Student: A tyrosine on one of the target's helices sits in the site this nanobody faces. The target is a MIP18 family-like domain-containing protein from Bacilli: MDEALKENLIGALENVIDPELGIDIVNLGLIYDVDLNEEGTAIVTMTLTAMGCPLAGHIEADVKAALSDIPEVKDTQVNIVWSPPWSKDKMSRYAKIALGIPD

The starting nanobody, numbered sequentially rather than by an antibody scheme, is: AVQLQASGGGFVQPGGSLRLSCAASGFTFSAFNMGWFRQAPGKEREFVSYILIGPGRTYYEDSVKGRFTISRDNSKNTVYLQMNSLRAEDTATYYCAAEGPAIYDNPSILYWGQGTQVTVSS

Modelled complex:
């Protein structure tokens, strides 16, 4: 996948907000992989925080909606995985600052 | 190669204004969060402001909130910091930063620009 296209997909995922933390799933470090296959299917591999687990279906729908605006994306598959486990060290500096977490 | 060139600093009286610019190249500008940080001599670099992609949201350190405004122009690959009501404690070297999303296998990567000096003194 073209690097600029990958960056655009990831940028679009910044529209998906974790409803409990108020921070987008990208800056929380929940995205493990984003790929686009030859058929135009975006495959998003991600995890959830322990607090986000009951909202998996909601977040999946928001991911699909966020990527539907990308012309190369014809469909989206969301794979929720639990390994490796998420930790606060996966967050961007922005997310840590916004949540008051020290570096 | 990634380049972030900050400019617009200078010497200004308390209560004055400056507008900083940071021109970016070497990456897909519209896909990166952009930010400003500052560092006074003998102190650690501290956060000033962020502007996100996608939602276009801004975030400010409390001491600059209401006085500073961050903005971006994706057509010019440039992020700005409008600094109003400047105070002596705003004196620092101001650095722009580009932050890629935290994805895949590592925390996000910050690219740093060369700073521009802001000096607020009577």
């Amino acid at each position: 996948m073209d690097e600029a296209l990958k960056e655009n997909l990831i940028g679009a995922l910044e529209n998906v907000i974790d409803p409990e933390l108020g921070i987008d799933i990208v800056n929380l470090g929940l995205i493990y992989d984003v790929d686009l296959n030859e058929e135009g299917t975006a495959i998003v591999t991600m995890t959830l925080t322990a607090m986000g687990c009951p909202l998996a279906g909601h977040i999946e729908a928001d991911v699909k909606a966020a990527l539907s605006d990308i012309p190369e994306v014809k469909d989206t598959q969301v794979n929720i995985v639990w390994s490796p486990p998420w930790s606060k060290d996966k967050m961007s500096r922005y997310a840590k600052i916004a949540l008051g977490i020290p570096d | 190669a990634v380049q972030l060139q900050a400019s617009g600093g200078g010497f200004v009286q308390p209560g004055g204004s400056l507008r900083l610019s940071c021109a970016a190249s070497g990456f897909t500008f519209s896909a990166f969060n952009m930010g400003w940080f500052r560092q006074a001599p003998g102190k650690e670099r501290e956060f000033v402001s962020y502007i996100l992609i996608g939602p276009g949201r801004t975030y400010y350190e409390d001491s600059v909130k209401g006085r500073f405004t961050i903005s971006r122009d994706n057509s010019k690959n440039t992020v700005y910091l409008q600094m109003n009501s400047l105070r002596a404690e705003d004196t620092a070297t101001y650095y722009c930063a580009a932050e890629g999303p935290a994805i895949y296998d590592n925390p996000s990567i910050l690219y740093w620009g060369q700073g521009t000096q802001v000096t607020v003194s009577s």

Tutor: Every structure and binding outcome here is a computed prediction, not a measurement.

Student: Tell me plainly whether Y50Q helps or harms binding.

Tutor: It harms predicted binding greatly. The binder's Tyr50, in CDR2, rests against target Tyr94, whereas the glutamine variant cannot be placed reliably. A flexible amide is probably a poor substitute for the ring's broad surface.

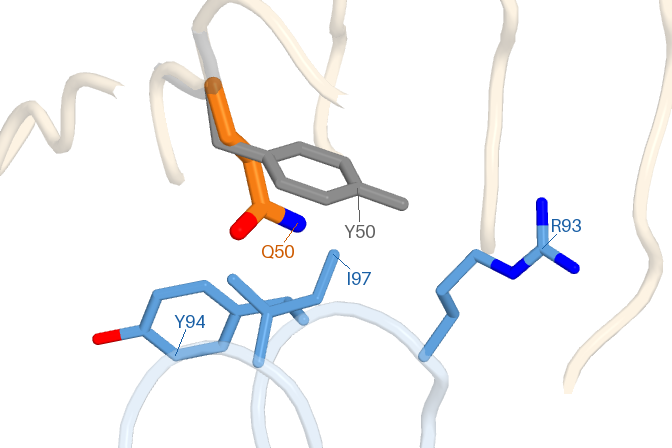
Y50Q overlaid on the earlier pose, with the old side chain gray, the new one orange, and target Arg93, Tyr94 and Ile97 blue. In every panel, a dashed line is a polar contact in that particular model; the text goes by what most predictions agree on, which may be fewer bonds.

Student: Would N33L+G100K bind weaker than the running best, or stronger?

Tutor: Much stronger, the prediction says, and it becomes the running best. In CDR1, Asn33 hydrogen-bonds to target Glu14 and Asn27; leucine instead meets target Tyr94. Lys100 in CDR3 grazes target Glu7, where glycine has no steady contact. Binder Leu52 and Arg57 also reach target Glu14, while binder Pro101 and Ser108 lose contacts. Hydrophobic cover for Tyr94 may help, but neither edit can be credited alone.

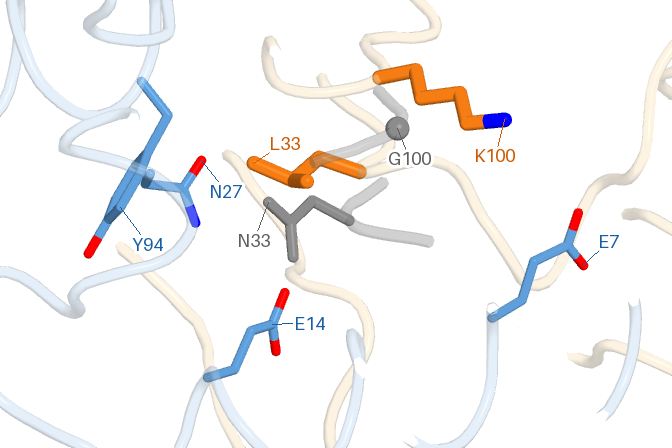
N33L+G100K with target Glu7, Glu14, Asn27 and Tyr94.

Student: Might Y104V be expected to bind more poorly?

Tutor: Yes, far poorer binding is expected. In the running best, CDR3's Tyr104 lies against target Tyr32 and Pro84, and its backbone hydrogen-bonds to target Ile31 and Lys90. Valine keeps only Tyr32. It may be too short, or branch too near the backbone, to seat this loop.

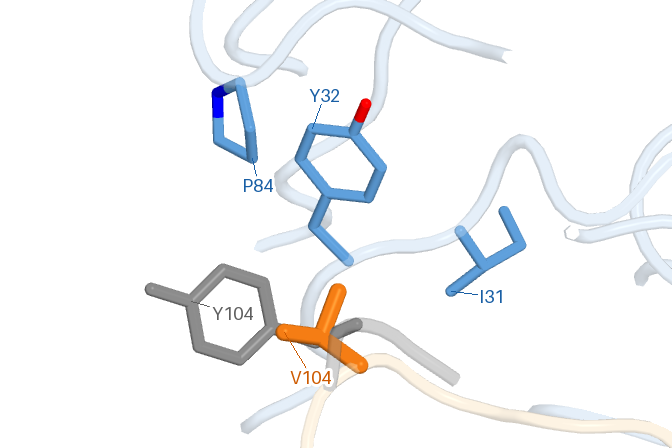
Y104V with target Ile31, Tyr32 and Pro84.

Student: Does Y104L help or harm?

Tutor: Neither, really, as predicted binding is about level, so Tyr104 stays. Leucine loses the backbone bond to target Ile31 but retains Tyr32, Pro84 and Lys90. Its longer reach than valine's seems enough here, even without a ring.

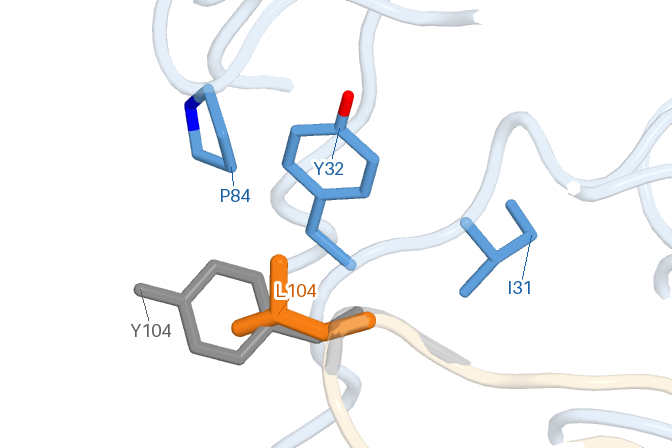
Y104L with target Ile31, Tyr32 and Pro84.

Student: Would L110F bind weaker or stronger?

Tutor: Stronger, by prediction, and the edit is carried forward. Both side chains at this CDR3 position lean on target Arg93. The partner is unchanged, but a flat aromatic ring may suit arginine's long chain and positively charged end better than leucine does.

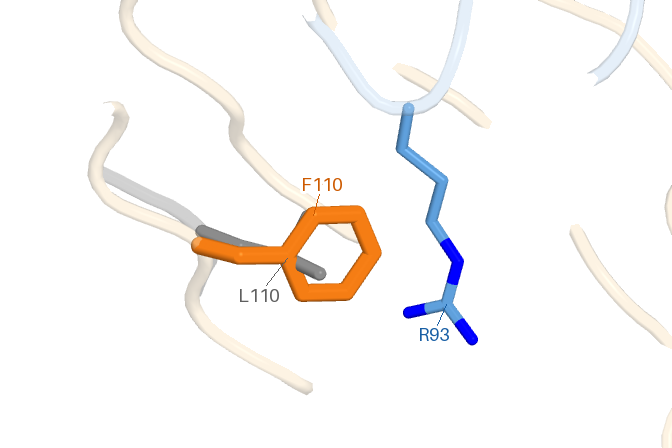
L110F with target Arg93.

Student: Might Y104F bind more poorly?

Tutor: Yes, poorer binding is expected. Binder Tyr104 pairs backbones with target Ile31 and touches Tyr32 and Pro84, while phenylalanine only brushes Ile31 and Tyr32. Just a hydroxyl is removed, yet leucine lacks it too and is tolerated in the previous running best, so a simple need for that group doesn't explain this.

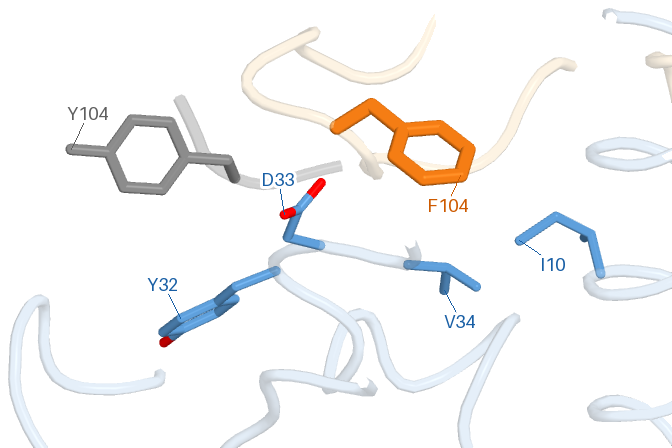
Y104F, with the old binder overlaid on the new pose, beside target Ile10, Tyr32, Asp33 and Val34.

Student: Tell me whether L52Y helps or harms.

Tutor: It harms modelled binding badly. Leu52 in CDR2 touches both Glu14 and Tyr94 of the target. Tyrosine keeps Glu14 and hydrogen-bonds to target Asp24, but leaves Tyr94, and binder Arg57 loses its salt bridges to both acids. The larger ring seems to disrupt more than its new bond repays.

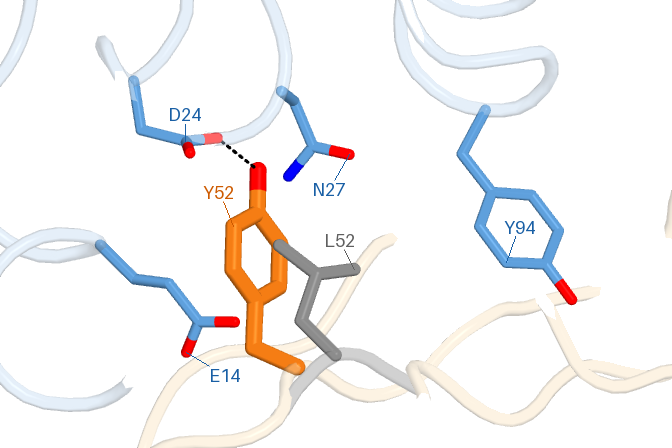
L52Y with target Glu14, Asp24, Asn27 and Tyr94.

Student: Would A31H be weaker than the running best, or stronger?

Tutor: Weaker is the prediction. CDR1's small Ala31 sits against target Glu7; histidine reaches target Glu3 and Lys6 instead. Farther away, binder Tyr104 loses target Ile31 and Tyr32, which suggests that the added bulk shifts how the nanobody sits.

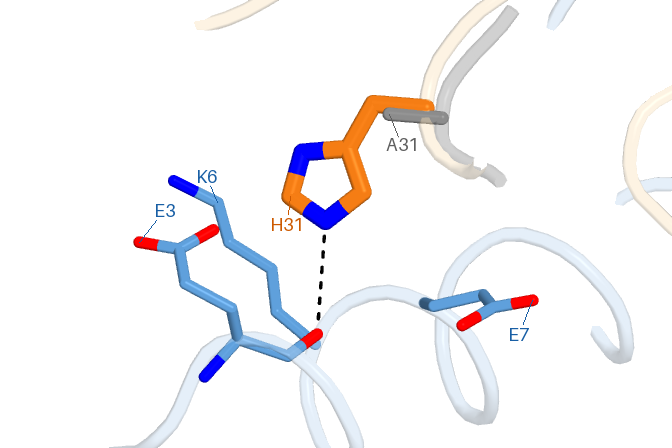
A31H with target Glu3, Lys6 and Glu7.

Student: Might L52P+Y104W bind more poorly?

Tutor: Yes, much poorer binding is expected. Binder Pro52 keeps target Tyr94 but loses Glu14, and the neighboring binder Ile53 loses its backbone bond to that glutamate. Binder Trp104 merely skims the target around Ile31 and Tyr32. Proline may distort CDR2 and tryptophan may be oversized, but their effects can't be separated.

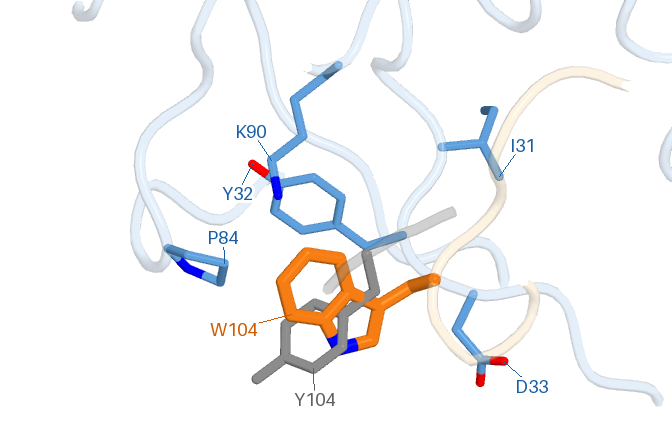
Y104W with target Ile31, Tyr32, Asp33, Pro84 and Lys90.

Student: Is Y50N a help or a harm?

Tutor: A large predicted harm. Without the binder's ring against target Tyr94, no dependable bound arrangement emerges. Asparagine fares like glutamine, supporting the idea that this position needs more surface than a polar amide offers.

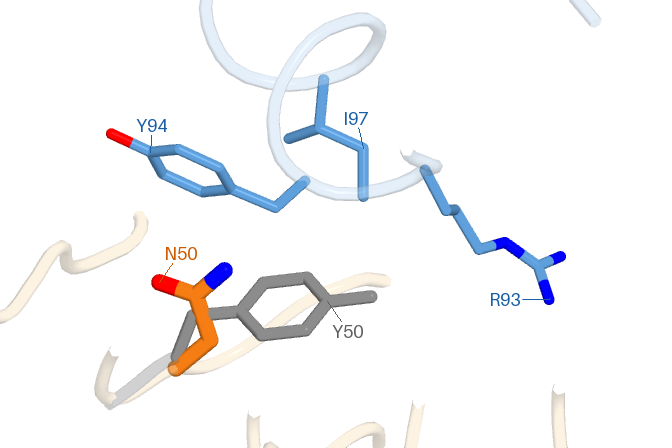
Y50N overlaid on the earlier pose, with target Arg93, Tyr94 and Ile97.

Student: Would T28H+F110P bind weaker or stronger?

Tutor: Weaker, as modelled. In CDR1, His28 hydrogen-bonds to target Glu7, which threonine hardly reaches. But binder Pro110 makes scant contact with target Arg93, and binder Glu99 loses its bond to the backbone of target Tyr94. Removing the phenylalanine ring may outweigh the gain, though the pair leaves that open.

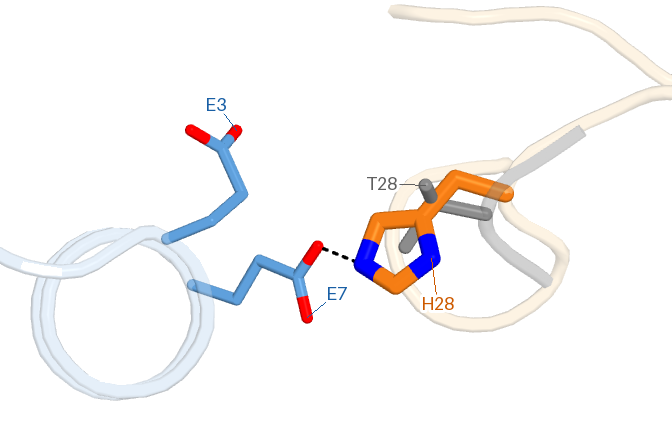
T28H with target Glu3 and Glu7.

Student: Should I expect poorer binding from S30E+I103L?

Tutor: Yes, that is the prediction. CDR1's Ser30 has no lasting contact, while glutamate comes just within reach of target Glu7, possibly bringing like charges together. In CDR3, Leu103 touches target Ile10 and Ile31 as isoleucine does, but binder Tyr104 switches its backbone partner from target Ile31 to Tyr32. Either edit could be responsible.

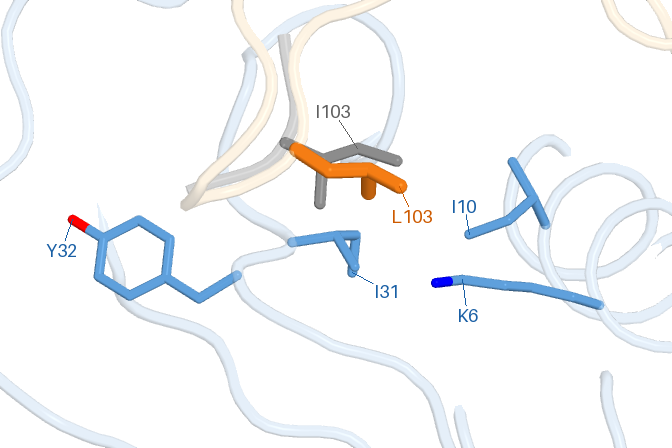
I103L with target Lys6, Ile10, Ile31 and Tyr32.

Student: Tell me plainly whether I53L+F110L helps or harms.

Tutor: It harms predicted binding. In CDR2, Leu53 keeps target Glu14 but loses isoleucine's contact with target Gly11, and binder Leu110 scarcely meets target Arg93. Undoing the favorable L110F probably accounts for some of the loss, leaving the effect of I53L uncertain.

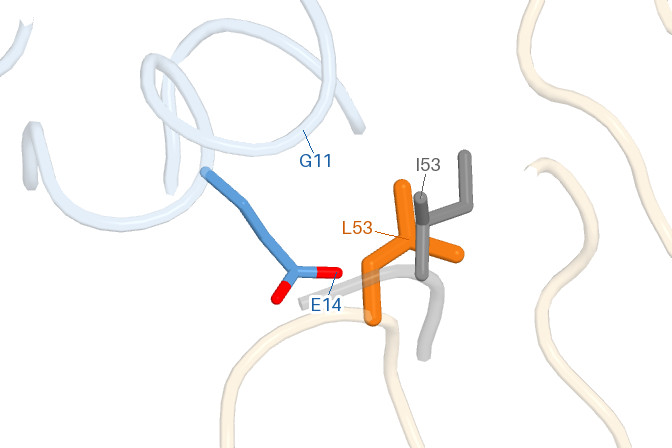
I53L with target Gly11 and Glu14.

Student: Would T28V bind weaker or stronger?

Tutor: Probably neither; the predictions are roughly equal, and Thr28 stays. These similarly shaped side chains both just graze target Glu7, so the threonine hydroxyl appears to contribute little.

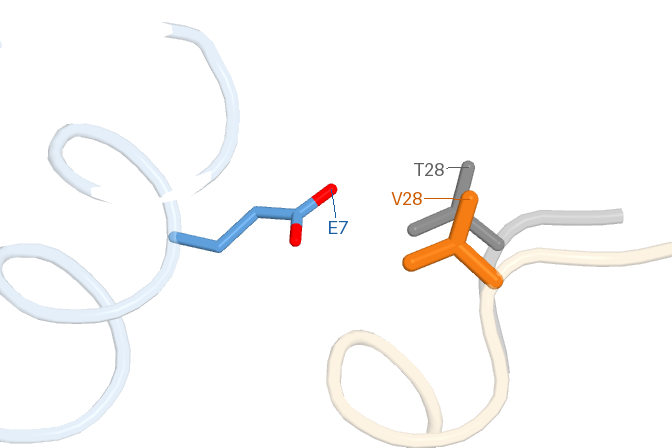
T28V with target Glu7.

Student: Might L33V bind more poorly?

Tutor: Yes, far poorer binding is expected. Binder Leu33 presses against target Tyr94, but the valine variant has no trustworthy placement. Valine is hydrophobic too, so reach and shape presumably matter here as well.

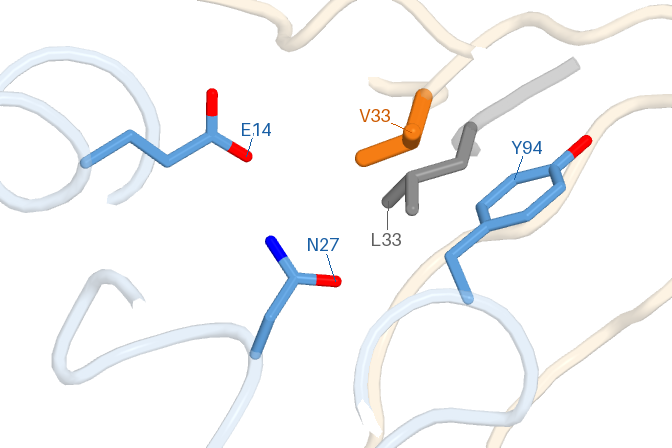
L33V with target Glu14, Asn27 and Tyr94.

Student: Does Y50W+Y59V help or harm?

Tutor: It harms computed binding. Both CDR2 positions still touch target Tyr94, but Val59 lacks tyrosine's contact with target Ala98, and binder Tyr104 moves off target Pro84. Enlarging one side chain while shrinking the other may tilt the interface; neither can be blamed alone.

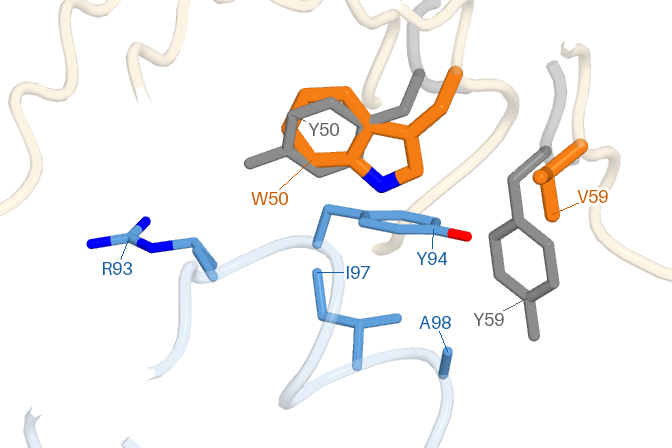
Y50W+Y59V with target Arg93, Tyr94, Ile97 and Ala98.

Student: Would L52M be weaker than the running best, or stronger?

Tutor: Weaker, by prediction. Methionine retains target Tyr94 but gives up leucine's contact with target Glu14, and binder Arg57 loses its salt bridge there. Branched leucine may fill this space better than a flexible, unbranched chain, since no replacement at this position touches both target residues.

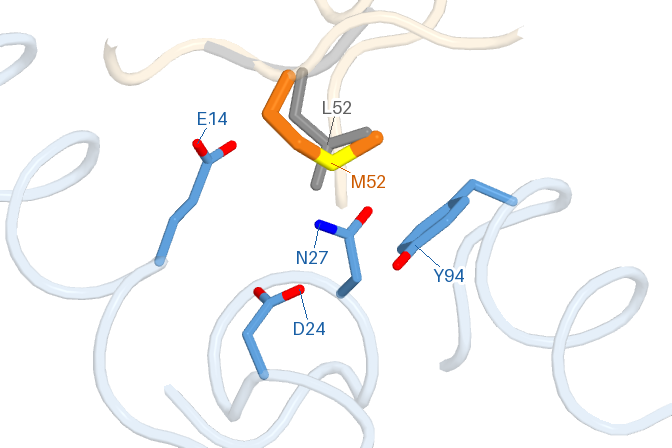
L52M with target Glu14, Asp24, Asn27 and Tyr94.

Student: Might G54Y be expected to bind more poorly?

Tutor: No; it is predicted to bind better and becomes the running best. Gly54 in CDR2 offers only a backbone hydrogen bond to target Glu14. Tyrosine preserves that and adds packing against target Glu14 and Asn15. Binder Arg57 loses its salt bridge to Glu14, but the new surface against the helix apparently more than compensates.

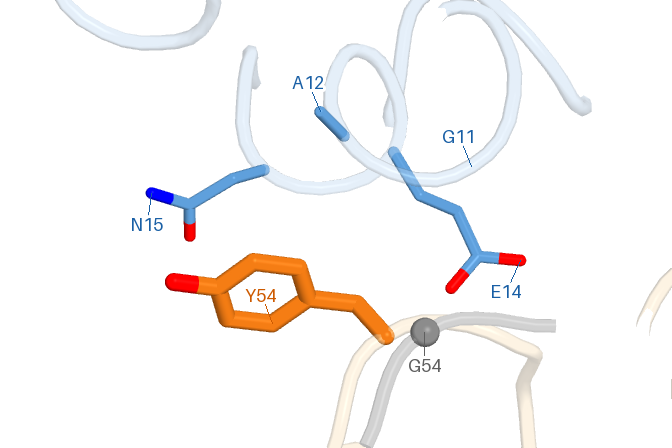
G54Y with target Gly11, Ala12, Glu14 and Asn15.

Student: Which design is best overall?

Tutor: The one carrying N33L+G54Y+G100K+L110F. It has a confidently modelled interface and is predicted to bind far better than the start: AVQLQASGGGFVQPGGSLRLSCAASGFTFSAFLMGWFRQAPGKEREFVSYILIYPGRTYYEDSVKGRFTISRDNSKNTVYLQMNSLRAEDTATYYCAAEKPAIYDNPSIFYWGQGTQVTVSS

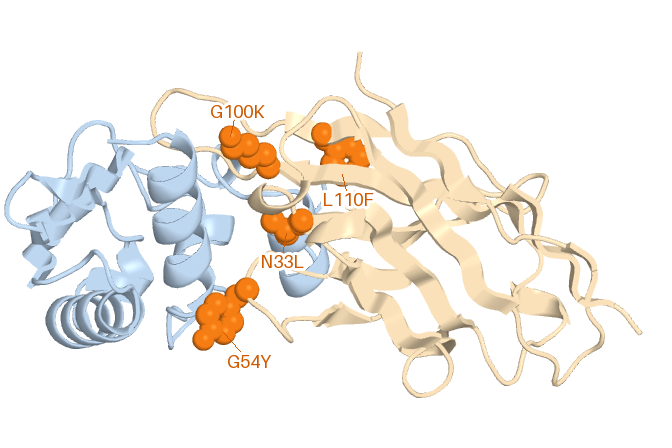
The whole final complex, with the target pale blue, the binder pale orange, and side chains that differ from the start as orange spheres.

Student: What does this target want from a binder?

Tutor: The predictions favor surrounding target Tyr94 with leucines at binder positions 33 and 52 and tyrosines at 50 and 59. Next door, target Arg93 prefers phenylalanine at binder position 110. Binder Glu99 bonds to the backbone there, and framework Phe37 and Phe47 cover target Ile97, though no variant tests those three.

Around target Glu14, they favor backbone hydrogen bonds from binder positions 53 and 54, with tyrosine at 54. In CDR3, Ile103 covers target Ile10 and Ile31, Lys100 forms a salt bridge with target Glu7, and position 104 suits tyrosine, or possibly leucine, against target Tyr32 and Pro84.

They disfavor amides at binder position 50, valine at 33 or 104, phenylalanine at 104, histidine at 31, and tyrosine or methionine at 52. Above all, they favor side chains whose length and shape preserve the existing packing over those that gain a hydrogen bond at its expense.